Design review of an antibody Fv against a PriB/PriC domain protein

The target is a primosomal replication protein PriB/PriC domain protein from Enterobacterales: MSQTQRAILQALYDDYVQAEHAVLKGRSITLNGQSMTMENLAEIRKGREQLARQLQDLTGRRPLYRTARFS

The starting antibody Fv is: VH: QVQLVQSGSELKKPGASVKVSCKASGYLSTTSLINWVRQAPGQGLEWMGWILIKNSYPTYAQGFTGRFVFSLDTSVSTAYLQISSLKAEDTAVYYCARSTIYFDGGGYHLGPLDVWGQGTTVTVSS VL: DIQMTQSPSTLSASVGDRVTITCRASQSIYSSLAWYQQKPGKAPKLLIYKASNLASGVPSRFSGSGSGTEFTLTISSLQPDDFATYYCQQYISTPFTFGQGTKLEIK

Predicted starting complex, target first:
Amino acid sequence: MSQTQRAILQALYDDYVQAEHAVLKGRSITLNGQSMTMENLAEIRKGREQLARQLQDLTGRRPLYRTARFS
Amino acid sequence: QVQLVQSGSELKKPGASVKVSCKASGYLSTTSLINWVRQAPGQGLEWMGWILIKNSYPTYAQGFTGRFVFSLDTSVSTAYLQISSLKAEDTAVYYCARSTIYFDGGGYHLGPLDVWGQGTTVTVSS
Amino acid sequence: DIQMTQSPSTLSASVGDRVTITCRASQSIYSSLAWYQQKPGKAPKLLIYKASNLASGVPSRFSGSGSGTEFTLTISSLQPDDFATYYCQQYISTPFTFGQGTKLEIK
Repeated sequence: MSQTQRAILQALYDDYVQAEHAVLKGRSITLNGQSMTMENLAEIRKGREQLARQLQDLTGRRPLYRTARFS
Repeated sequence: QVQLVQSGSELKKPGASVKVSCKASGYLSTTSLINWVRQAPGQGLEWMGWILIKNSYPTYAQGFTGRFVFSLDTSVSTAYLQISSLKAEDTAVYYCARSTIYFDGGGYHLGPLDVWGQGTTVTVSS
Repeated sequence: DIQMTQSPSTLSASVGDRVTITCRASQSIYSSLAWYQQKPGKAPKLLIYKASNLASGVPSRFSGSGSGTEFTLTISSLQPDDFATYYCQQYISTPFTFGQGTKLEIK
């Protein structure tokens, strides 16, 4: 379950990175079934950042307390 | 328009292997999923799992984690279902079907099976 | 896993009738429910998604309703082309699961 979720989030993240690069070069690209251009850069960046955050949450990169483990 | 075209019917003996192909024509977004669905004779529909186009990552339903393998060849826009060590109970029609993932900025959502291949009949008999 | 239960299993009706097929989920699936039509020897076809949205090219005599755990598919005036087997399916989470199907037969 978490491996499937990680794979999905990674694919979405990679698509947002690709879209950001494309629009910064003056191109348009389809993202989520919509054409994206430089006009959409802020929206693309917000989505990429949210996906990065969700990926970080799944990797278990949170600090561990020295005396306890949480579920 | 996306269309999924599957390979032809197969007649196999127990213990053999089969590889069913599912060729996509038209555009598939990289967040598309190719689902595999089984229908035994006279029975309903059973989801076997999917493969994610972007990274070729497969997910299998319970009961399909052994002899069943999903794969992609992106150079020819084709997904595959391979079944090894065929048994009589593998006799069925196998469908591929597309679904899509949508990200709304806060989370992702799964979509329905909106495009179906025509099905491939696999018959396993001695 | 989320179990999907359809009723009835078989339904006999005449052209022009209004028919209703029901689908129950074992836990809330919100509105992530699809309806499919399958004719003998053919692949299933998406009719309804998100419980109530018609898929492209589907006649307006088909409608869907419900949310949570109880859903219905309605055909307002049955046509000869509508005799088929109908499946509901949840897509809120993996594994995707289907109802057992409802065979709609001509009387």

The site is mostly helical. Target Ile8, Leu9, Ala11 and Leu12 form a hydrophobic strip, with Gln3 and Thr4 at one end and Asp15 and Tyr16 at the other. Target Asn32, in a loop, and a helical stretch from Gly47 to Gln54 complete the surface, which the starting Fv engages through its heavy chain. Numbering is sequential along each chain, not by an antibody scheme.

All structures and binding outcomes here are computed predictions, not measurements. Each mutant is made from and compared with the parent, meaning the best design so far.

1. Heavy-chain N55T+Y57F replaces an asparagine that hydrogen-bonds to the backbone of target Ala7 and a tyrosine lying against target Gln3 and Ala7. With these substitutions installed, the Fv is predicted to be an inferior binder. Phe57 keeps the ring's contacts, but Thr55 only grazes Ala7, so the lost hydrogen bond is the likelier cause.

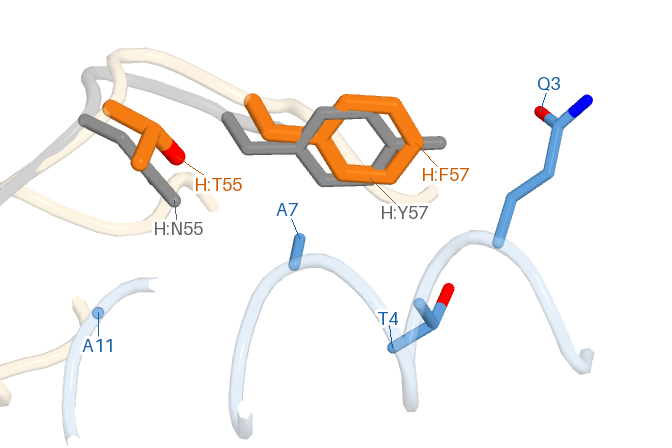
Heavy-chain N55T+Y57F, with old side chains in gray, new ones in orange, and target Gln3, Thr4, Ala7 and Ala11 in blue. The close-ups each come from a single predicted structure, whose polar contacts are dashed; some don't hold up in repeat predictions, and the text doesn't count them.

2. Heavy-chain L52T+Y57S+F103I+Y108I changes the leucine on target Ile8 and Ala11, the tyrosine on Gln3 and Ala7, and two rings that meet target Leu12 and its surroundings. The set is a large predicted loss for binding. No reliable docking arrangement emerges. Removing so much nonpolar surface probably matters, though no single substitution can be blamed.

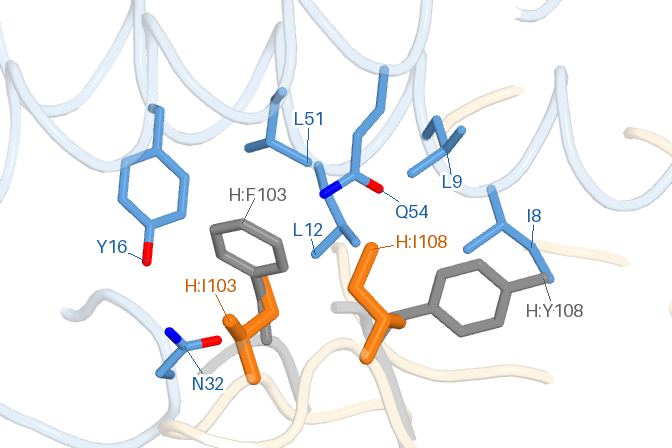
Heavy-chain F103I+Y108I laid onto the parent's pose, with target Ile8, Leu9, Leu12, Tyr16 and Leu51.

3. Heavy-chain I101L+Y102N alters an isoleucine touching target Ile8 and Leu12 and a tyrosine resting on target Asn32. The prediction flags an affinity loss. Leu101 reaches only Ile8, and Asn102 hardly meets Asn32, suggesting that thinner packing at one or both spots is responsible.

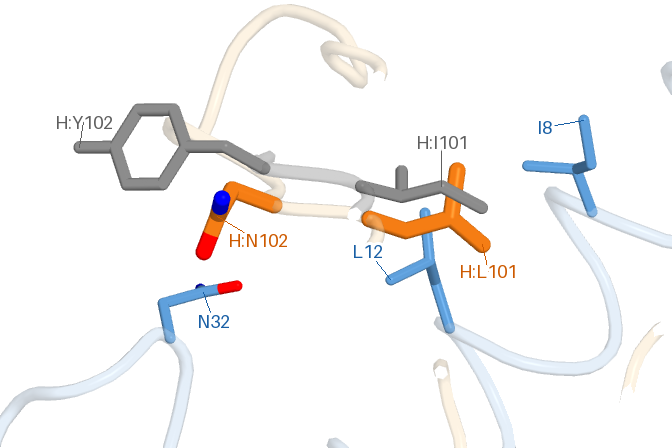
Heavy-chain I101L+Y102N beside target Ile8, Leu12 and Asn32.

4. Heavy-chain Y108F + light-chain I92Y removes the hydroxyl from a ring covering target Gln5, Ile8, Leu9 and Leu12, and enlarges a residue with no stable target contact. With both installed, the Fv is expected to bind less well. Phe108 covers the same residues, Tyr92 stays unengaged, and heavy-chain Tyr57 even gains a hydrogen bond to target Gln3. The contacts do not explain the result.

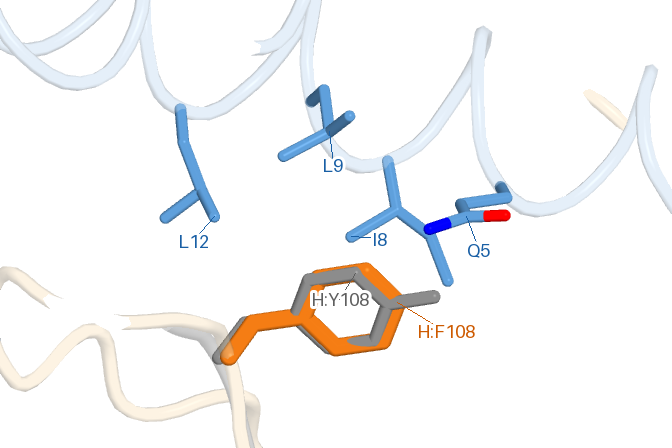
Heavy-chain Y108F beside target Gln5, Ile8, Leu9 and Leu12.

5. Heavy-chain T30I+L52G+G106T+Y108T affects Thr30, hydrogen-bonded to target Asp15, and Gly106, whose backbone bonds to target Gln54, along with Leu52 and Tyr108 on the hydrophobic strip. The combination is a severe loss for modelled binding. The complex is too uncertain to read, but the missing hydroxyl at 30 and the smaller side chains over the strip are plausible causes.

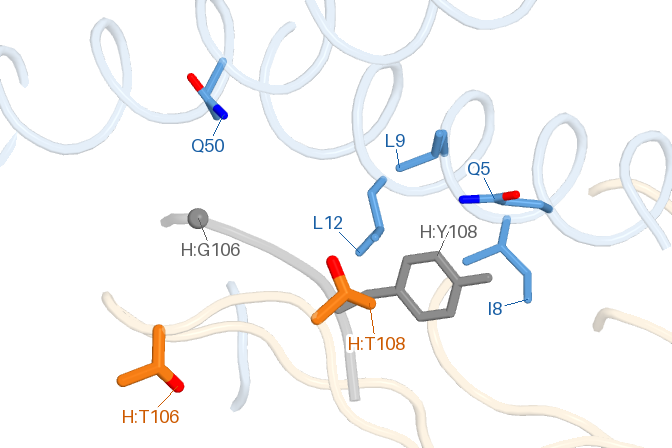
Heavy-chain G106T+Y108T laid onto the parent's pose, with target Gln5, Ile8, Leu9, Leu12 and Gln50.

6. Heavy-chain T31Q + light-chain T94L replaces two threonines, the first touching target Leu12 and the second just brushing target Met1. The prediction flags an affinity gain, and this mutant becomes the parent. Gln31 keeps Leu12 and hydrogen-bonds to both the backbone and side chain of target Asn32, while Leu94 settles against Met1. Longer side chains seem to reach chemically matched partners, amide to amide and nonpolar to nonpolar, though their contributions cannot be separated.

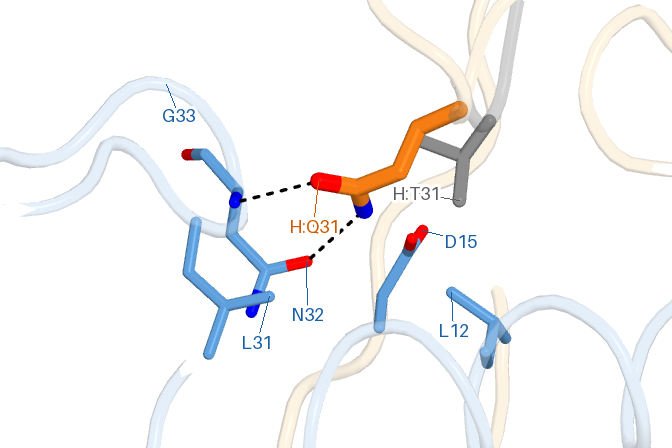
Heavy-chain T31Q beside target Leu12, Asp15, Leu31, Asn32 and Gly33.

7. Heavy-chain T30A+Q31L puts nonpolar side chains where the parent hydrogen-bonds to target Asp15 and Asn32. With this pair in place, the Fv is predicted to be a weaker binder. Leu31 still touches target Leu12, but the hydrogen bonds disappear, and heavy-chain Lys54 loses its packing against Asp15. Hydrophobic contact alone appears insufficient at this polar edge.

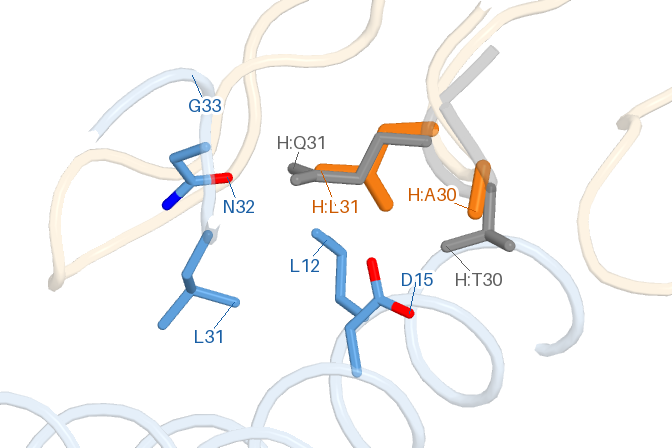
Heavy-chain T30A+Q31L beside target Leu12, Asp15 and Asn32.

8. Heavy-chain Y57Q+T59I+Y102D+G105F changes the tyrosine on target Gln3 and Ala7, the threonine bonded to target Thr4, the tyrosine on target Asn32, and a glycine skimming target Gln50 and Gln54. The set is a major predicted loss for binding. The Fv cannot be placed with confidence. Losing two rings and a hydrogen-bonding threonine may contribute, as may added bulk at 105.

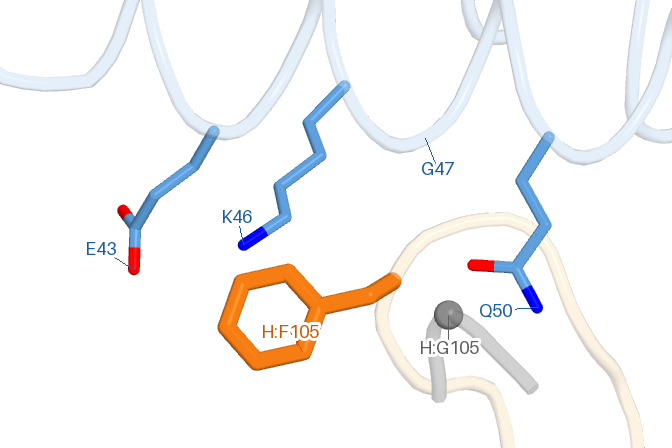
Heavy-chain G105F beside target Glu43, Lys46, Gly47 and Gln50.

9. Heavy-chain Q31R+K54R comes with light-chain Y30S+A55E. Gln31 bonds to target Asn32, Lys54 forms a salt bridge with target Asp15 and a hydrogen bond to Gln18, and neither light-chain residue has a lasting contact. The computed flag is for lower affinity. Arg54 keeps the salt bridge, but the bonds from 31 to Asn32 and from 54 to Gln18 go. Heavy-chain Tyr102 and Phe103 also lose some packing, so the larger arginines may unsettle their neighbors.

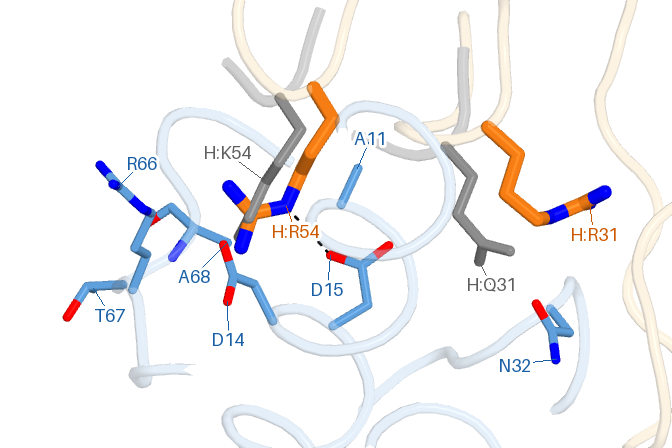
Heavy-chain Q31R+K54R beside target Ala11, Asp14, Asp15 and Asn32.

10. Heavy-chain L52V+Y57I introduces beta-branched residues in place of the leucine on target Ile8 and Ala11 and the tyrosine on target Gln3 and Ala7. With these installed, the Fv is expected to be a far poorer binder. Val52 scarcely reaches Ile8 and Ile57 scarcely reaches Ala7, although heavy-chain Trp50 picks up target Thr4. Both replacements are hydrophobic, which suggests that reach and shape matter here.

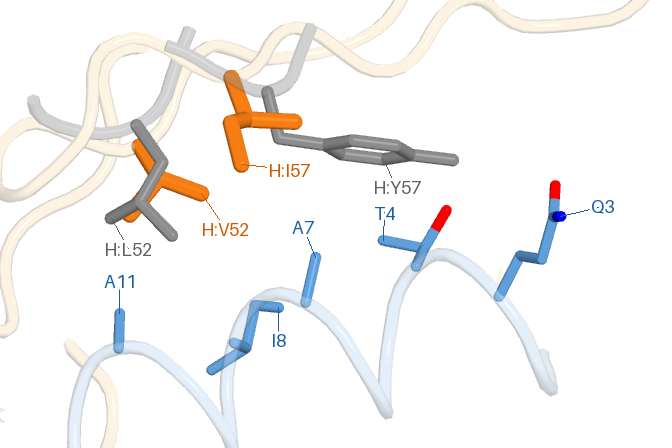
Heavy-chain L52V+Y57I beside target Gln3, Thr4, Ala7, Ile8 and Ala11.

11. Heavy-chain T30V+K54L+G105K+Y108F changes both polar partners of target Asp15, the glycine near target Gln50 and Gln54, and the tyrosine over the strip. Together they are a large loss for predicted binding. No dependable complex results. Valine and leucine cannot hydrogen-bond to a carboxylate, so an unpartnered Asp15 is a reasonable suspect.

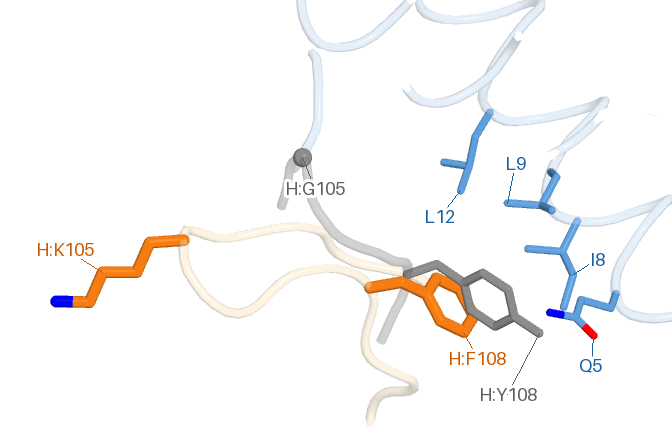
Heavy-chain G105K+Y108F laid onto the parent's pose, with target Gln5, Ile8, Leu9 and Leu12.

12. Heavy-chain I53L+S56R+I101V+L110F trims Ile101, which in this parent touches target Ile8, and changes three residues without stable target contacts. The computed flag is for higher affinity, and all four substitutions pass into the new parent. Val101 now meets target Leu12 and Phe110 takes up Ile8, while Leu53 and Arg56 remain unengaged. Fuller coverage of the strip is a likely explanation, but indirect effects from 53 and 56 cannot be excluded.

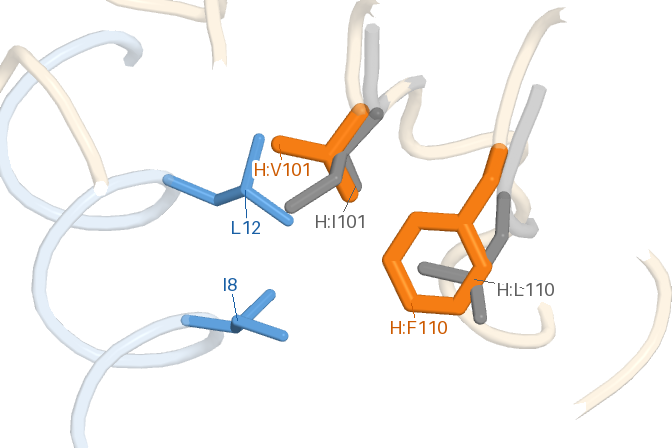
Heavy-chain I101V+L110F beside target Ile8 and Leu12.

13. Heavy-chain L52H+G107R replaces the leucine on target Ile8 and Ala11 and a glycine grazing target Gln54. With both installed, the Fv is modelled as an inferior binder. His52 only brushes Ala11, and Arg107 finds no steady partner. Heavy-chain Gln31 shifts its hydrogen bonds from target Asn32 to Ala11 and Asp15, and heavy-chain Lys54 leaves Ala11. A polar ring probably suits this nonpolar patch less well than leucine does.

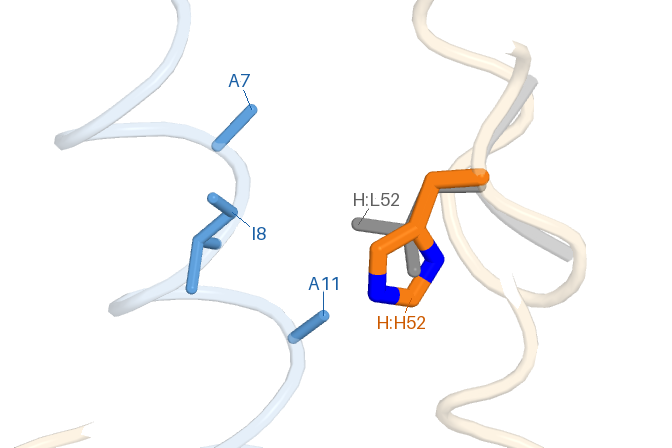
Heavy-chain L52H beside target Ala7, Ile8 and Ala11.

14. Heavy-chain T30N+Q31Y+L52T+F103Y alters the residues bonded to target Asp15 and Asn32, the leucine on Ile8 and Ala11, and the phenylalanine seated among target Leu12, Tyr16, Gly47, Gln50 and Leu51. The set is a steep predicted loss for binding. Positions 30 and 31 lose their hydrogen bonds, Thr52 disengages, and Tyr103 gives up Gly47 and Gln50. Heavy-chain Lys54 also loses its bond to target Gln18, so the cost is probably spread across the interface.

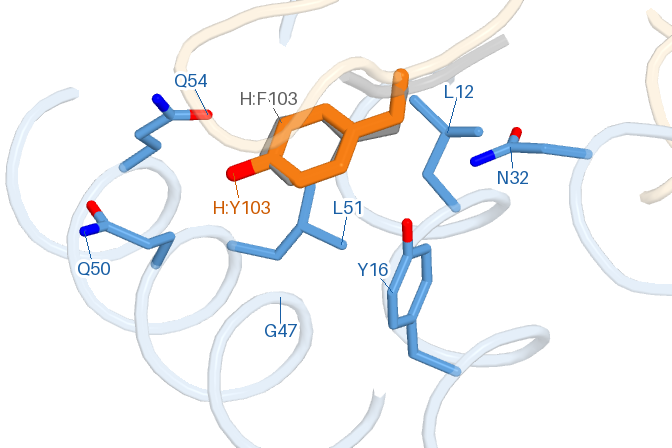
Heavy-chain F103Y beside target Leu12, Tyr16, Asn32, Gly47, Gln50 and Leu51.

15. Heavy-chain T30H+Y57S+V101Q+F103Y changes the threonine bonded to target Asp15, the tyrosine on target Gln3, Thr4 and Ala7, and two nonpolar residues contacting target Leu12. The prediction flags a large affinity loss. The binding geometry is unresolved. Added polarity around Leu12 and the missing ring at 57 could both be involved.

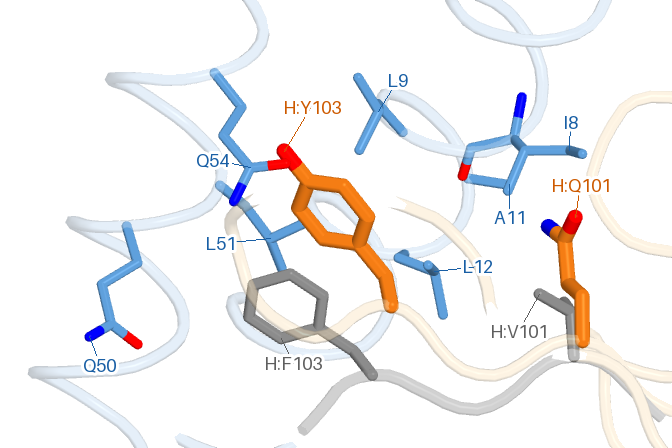
Heavy-chain V101Q+F103Y laid onto the parent's pose, with target Ile8, Leu12, Gln50, Leu51 and Gln54.

16. Heavy-chain Y108R+F110W replaces the tyrosine spanning target Gln5, Ile8, Leu9 and Leu12 and the phenylalanine on Ile8. With this pair installed, the Fv is predicted to bind much more weakly. There is no trustworthy pose to inspect. A charge over the hydrophobic strip is probably costly, and tryptophan may be too large for its place.

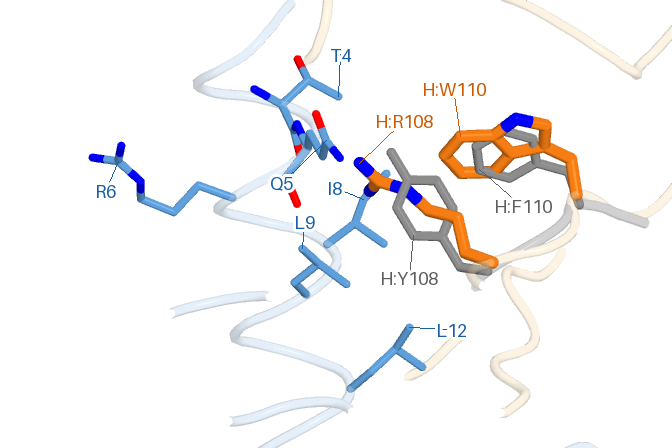
Heavy-chain Y108R+F110W laid onto the parent's pose, with target Gln5, Ile8, Leu9 and Leu12.

17. Heavy-chain Q31R+K54R, now without light-chain changes, replaces the glutamine bonded to target Asn32 and the lysine paired with target Asp15 and Gln18. The pair is a large loss for computed binding. Arg54 keeps both polar interactions and adds a bond to the backbone of target Asp14. Arg31 touches Asn32 without hydrogen bonding, and heavy-chain Tyr102 loses its contact there. Mutant 9 shares this disturbance at Asn32, which points toward position 31, although neither arginine is tested alone.

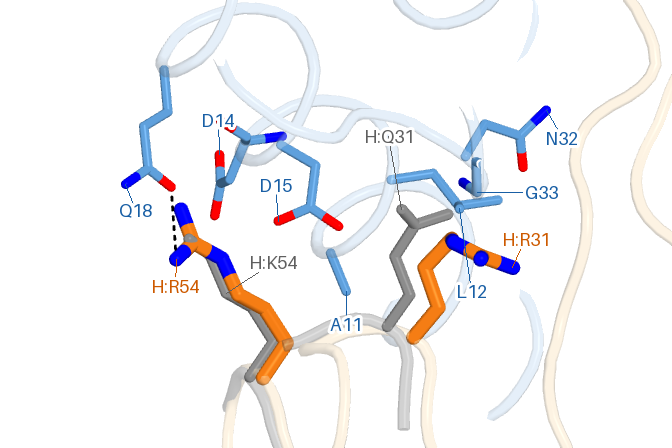
Heavy-chain Q31R+K54R beside target Leu12, Asp14, Asp15, Gln18 and Asn32.

18. Heavy-chain T30N+Q31E+Y102L + light-chain L94R changes the threonine bonded to target Asp15, two partners of target Asn32, and the leucine on target Met1. The prediction flags a sharp drop in affinity. The modelled complex is too doubtful to give contacts. Glutamate near Asp15 may be repelled, and arginine is probably a poor match for the methionine side chain.

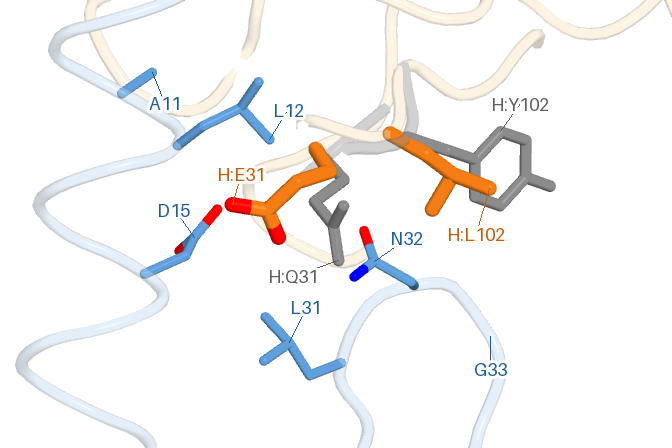
Heavy-chain Q31E+Y102L laid onto the parent's pose, with target Leu12, Asp15 and Asn32.

The best design is mutant 12, which is predicted to bind far better than the start and has a confidently modelled interface. It carries heavy-chain T31Q+I53L+S56R+I101V+L110F and light-chain T94L.

Its sequence is: VH: QVQLVQSGSELKKPGASVKVSCKASGYLSTQSLINWVRQAPGQGLEWMGWILLKNRYPTYAQGFTGRFVFSLDTSVSTAYLQISSLKAEDTAVYYCARSTVYFDGGGYHFGPLDVWGQGTTVTVSS VL: DIQMTQSPSTLSASVGDRVTITCRASQSIYSSLAWYQQKPGKAPKLLIYKASNLASGVPSRFSGSGSGTEFTLTISSLQPDDFATYYCQQYISLPFTFGQGTKLEIK

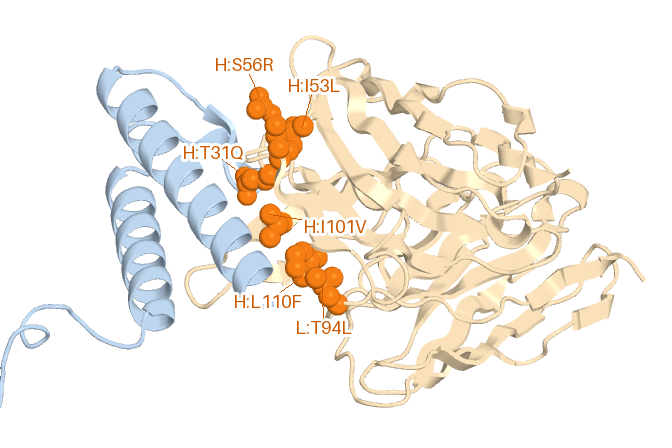
The whole final complex, with the target in pale blue, the binder in pale orange, and side chains that differ from the start as orange spheres.

The predictions favor a binder that covers the target's Ile8 to Leu12 strip with well-fitted nonpolar and aromatic side chains: heavy-chain Leu52, Val101, Tyr108 and Phe110. Heavy-chain Phe103 links that strip to target Tyr16, Gly47, Gln50 and Leu51. Near the target's N-terminus, the favored arrangement has an aromatic ring at heavy-chain 57, hydrogen bonds from heavy-chain Asn55 and Thr59, and light-chain Leu94 against target Met1.

Around this core, they favor specific polar partners. Heavy-chain Thr30 and Lys54 offer target Asp15 a hydroxyl and a positive charge. Target Asn32 is held by the amide of heavy-chain Gln31, the ring of Tyr102 and the backbone of Phe103, while the backbone of heavy-chain Gly106 bonds to target Gln54.

On the heavy chain, the predictions argue against smaller or polar residues at 52, removing the rings at 57, 102, 103 or 108, nonpolar replacements at 30, 31 or 54, and paired arginines at 31 and 54. Every mutant combines substitutions, so each of these single-position preferences remains an inference.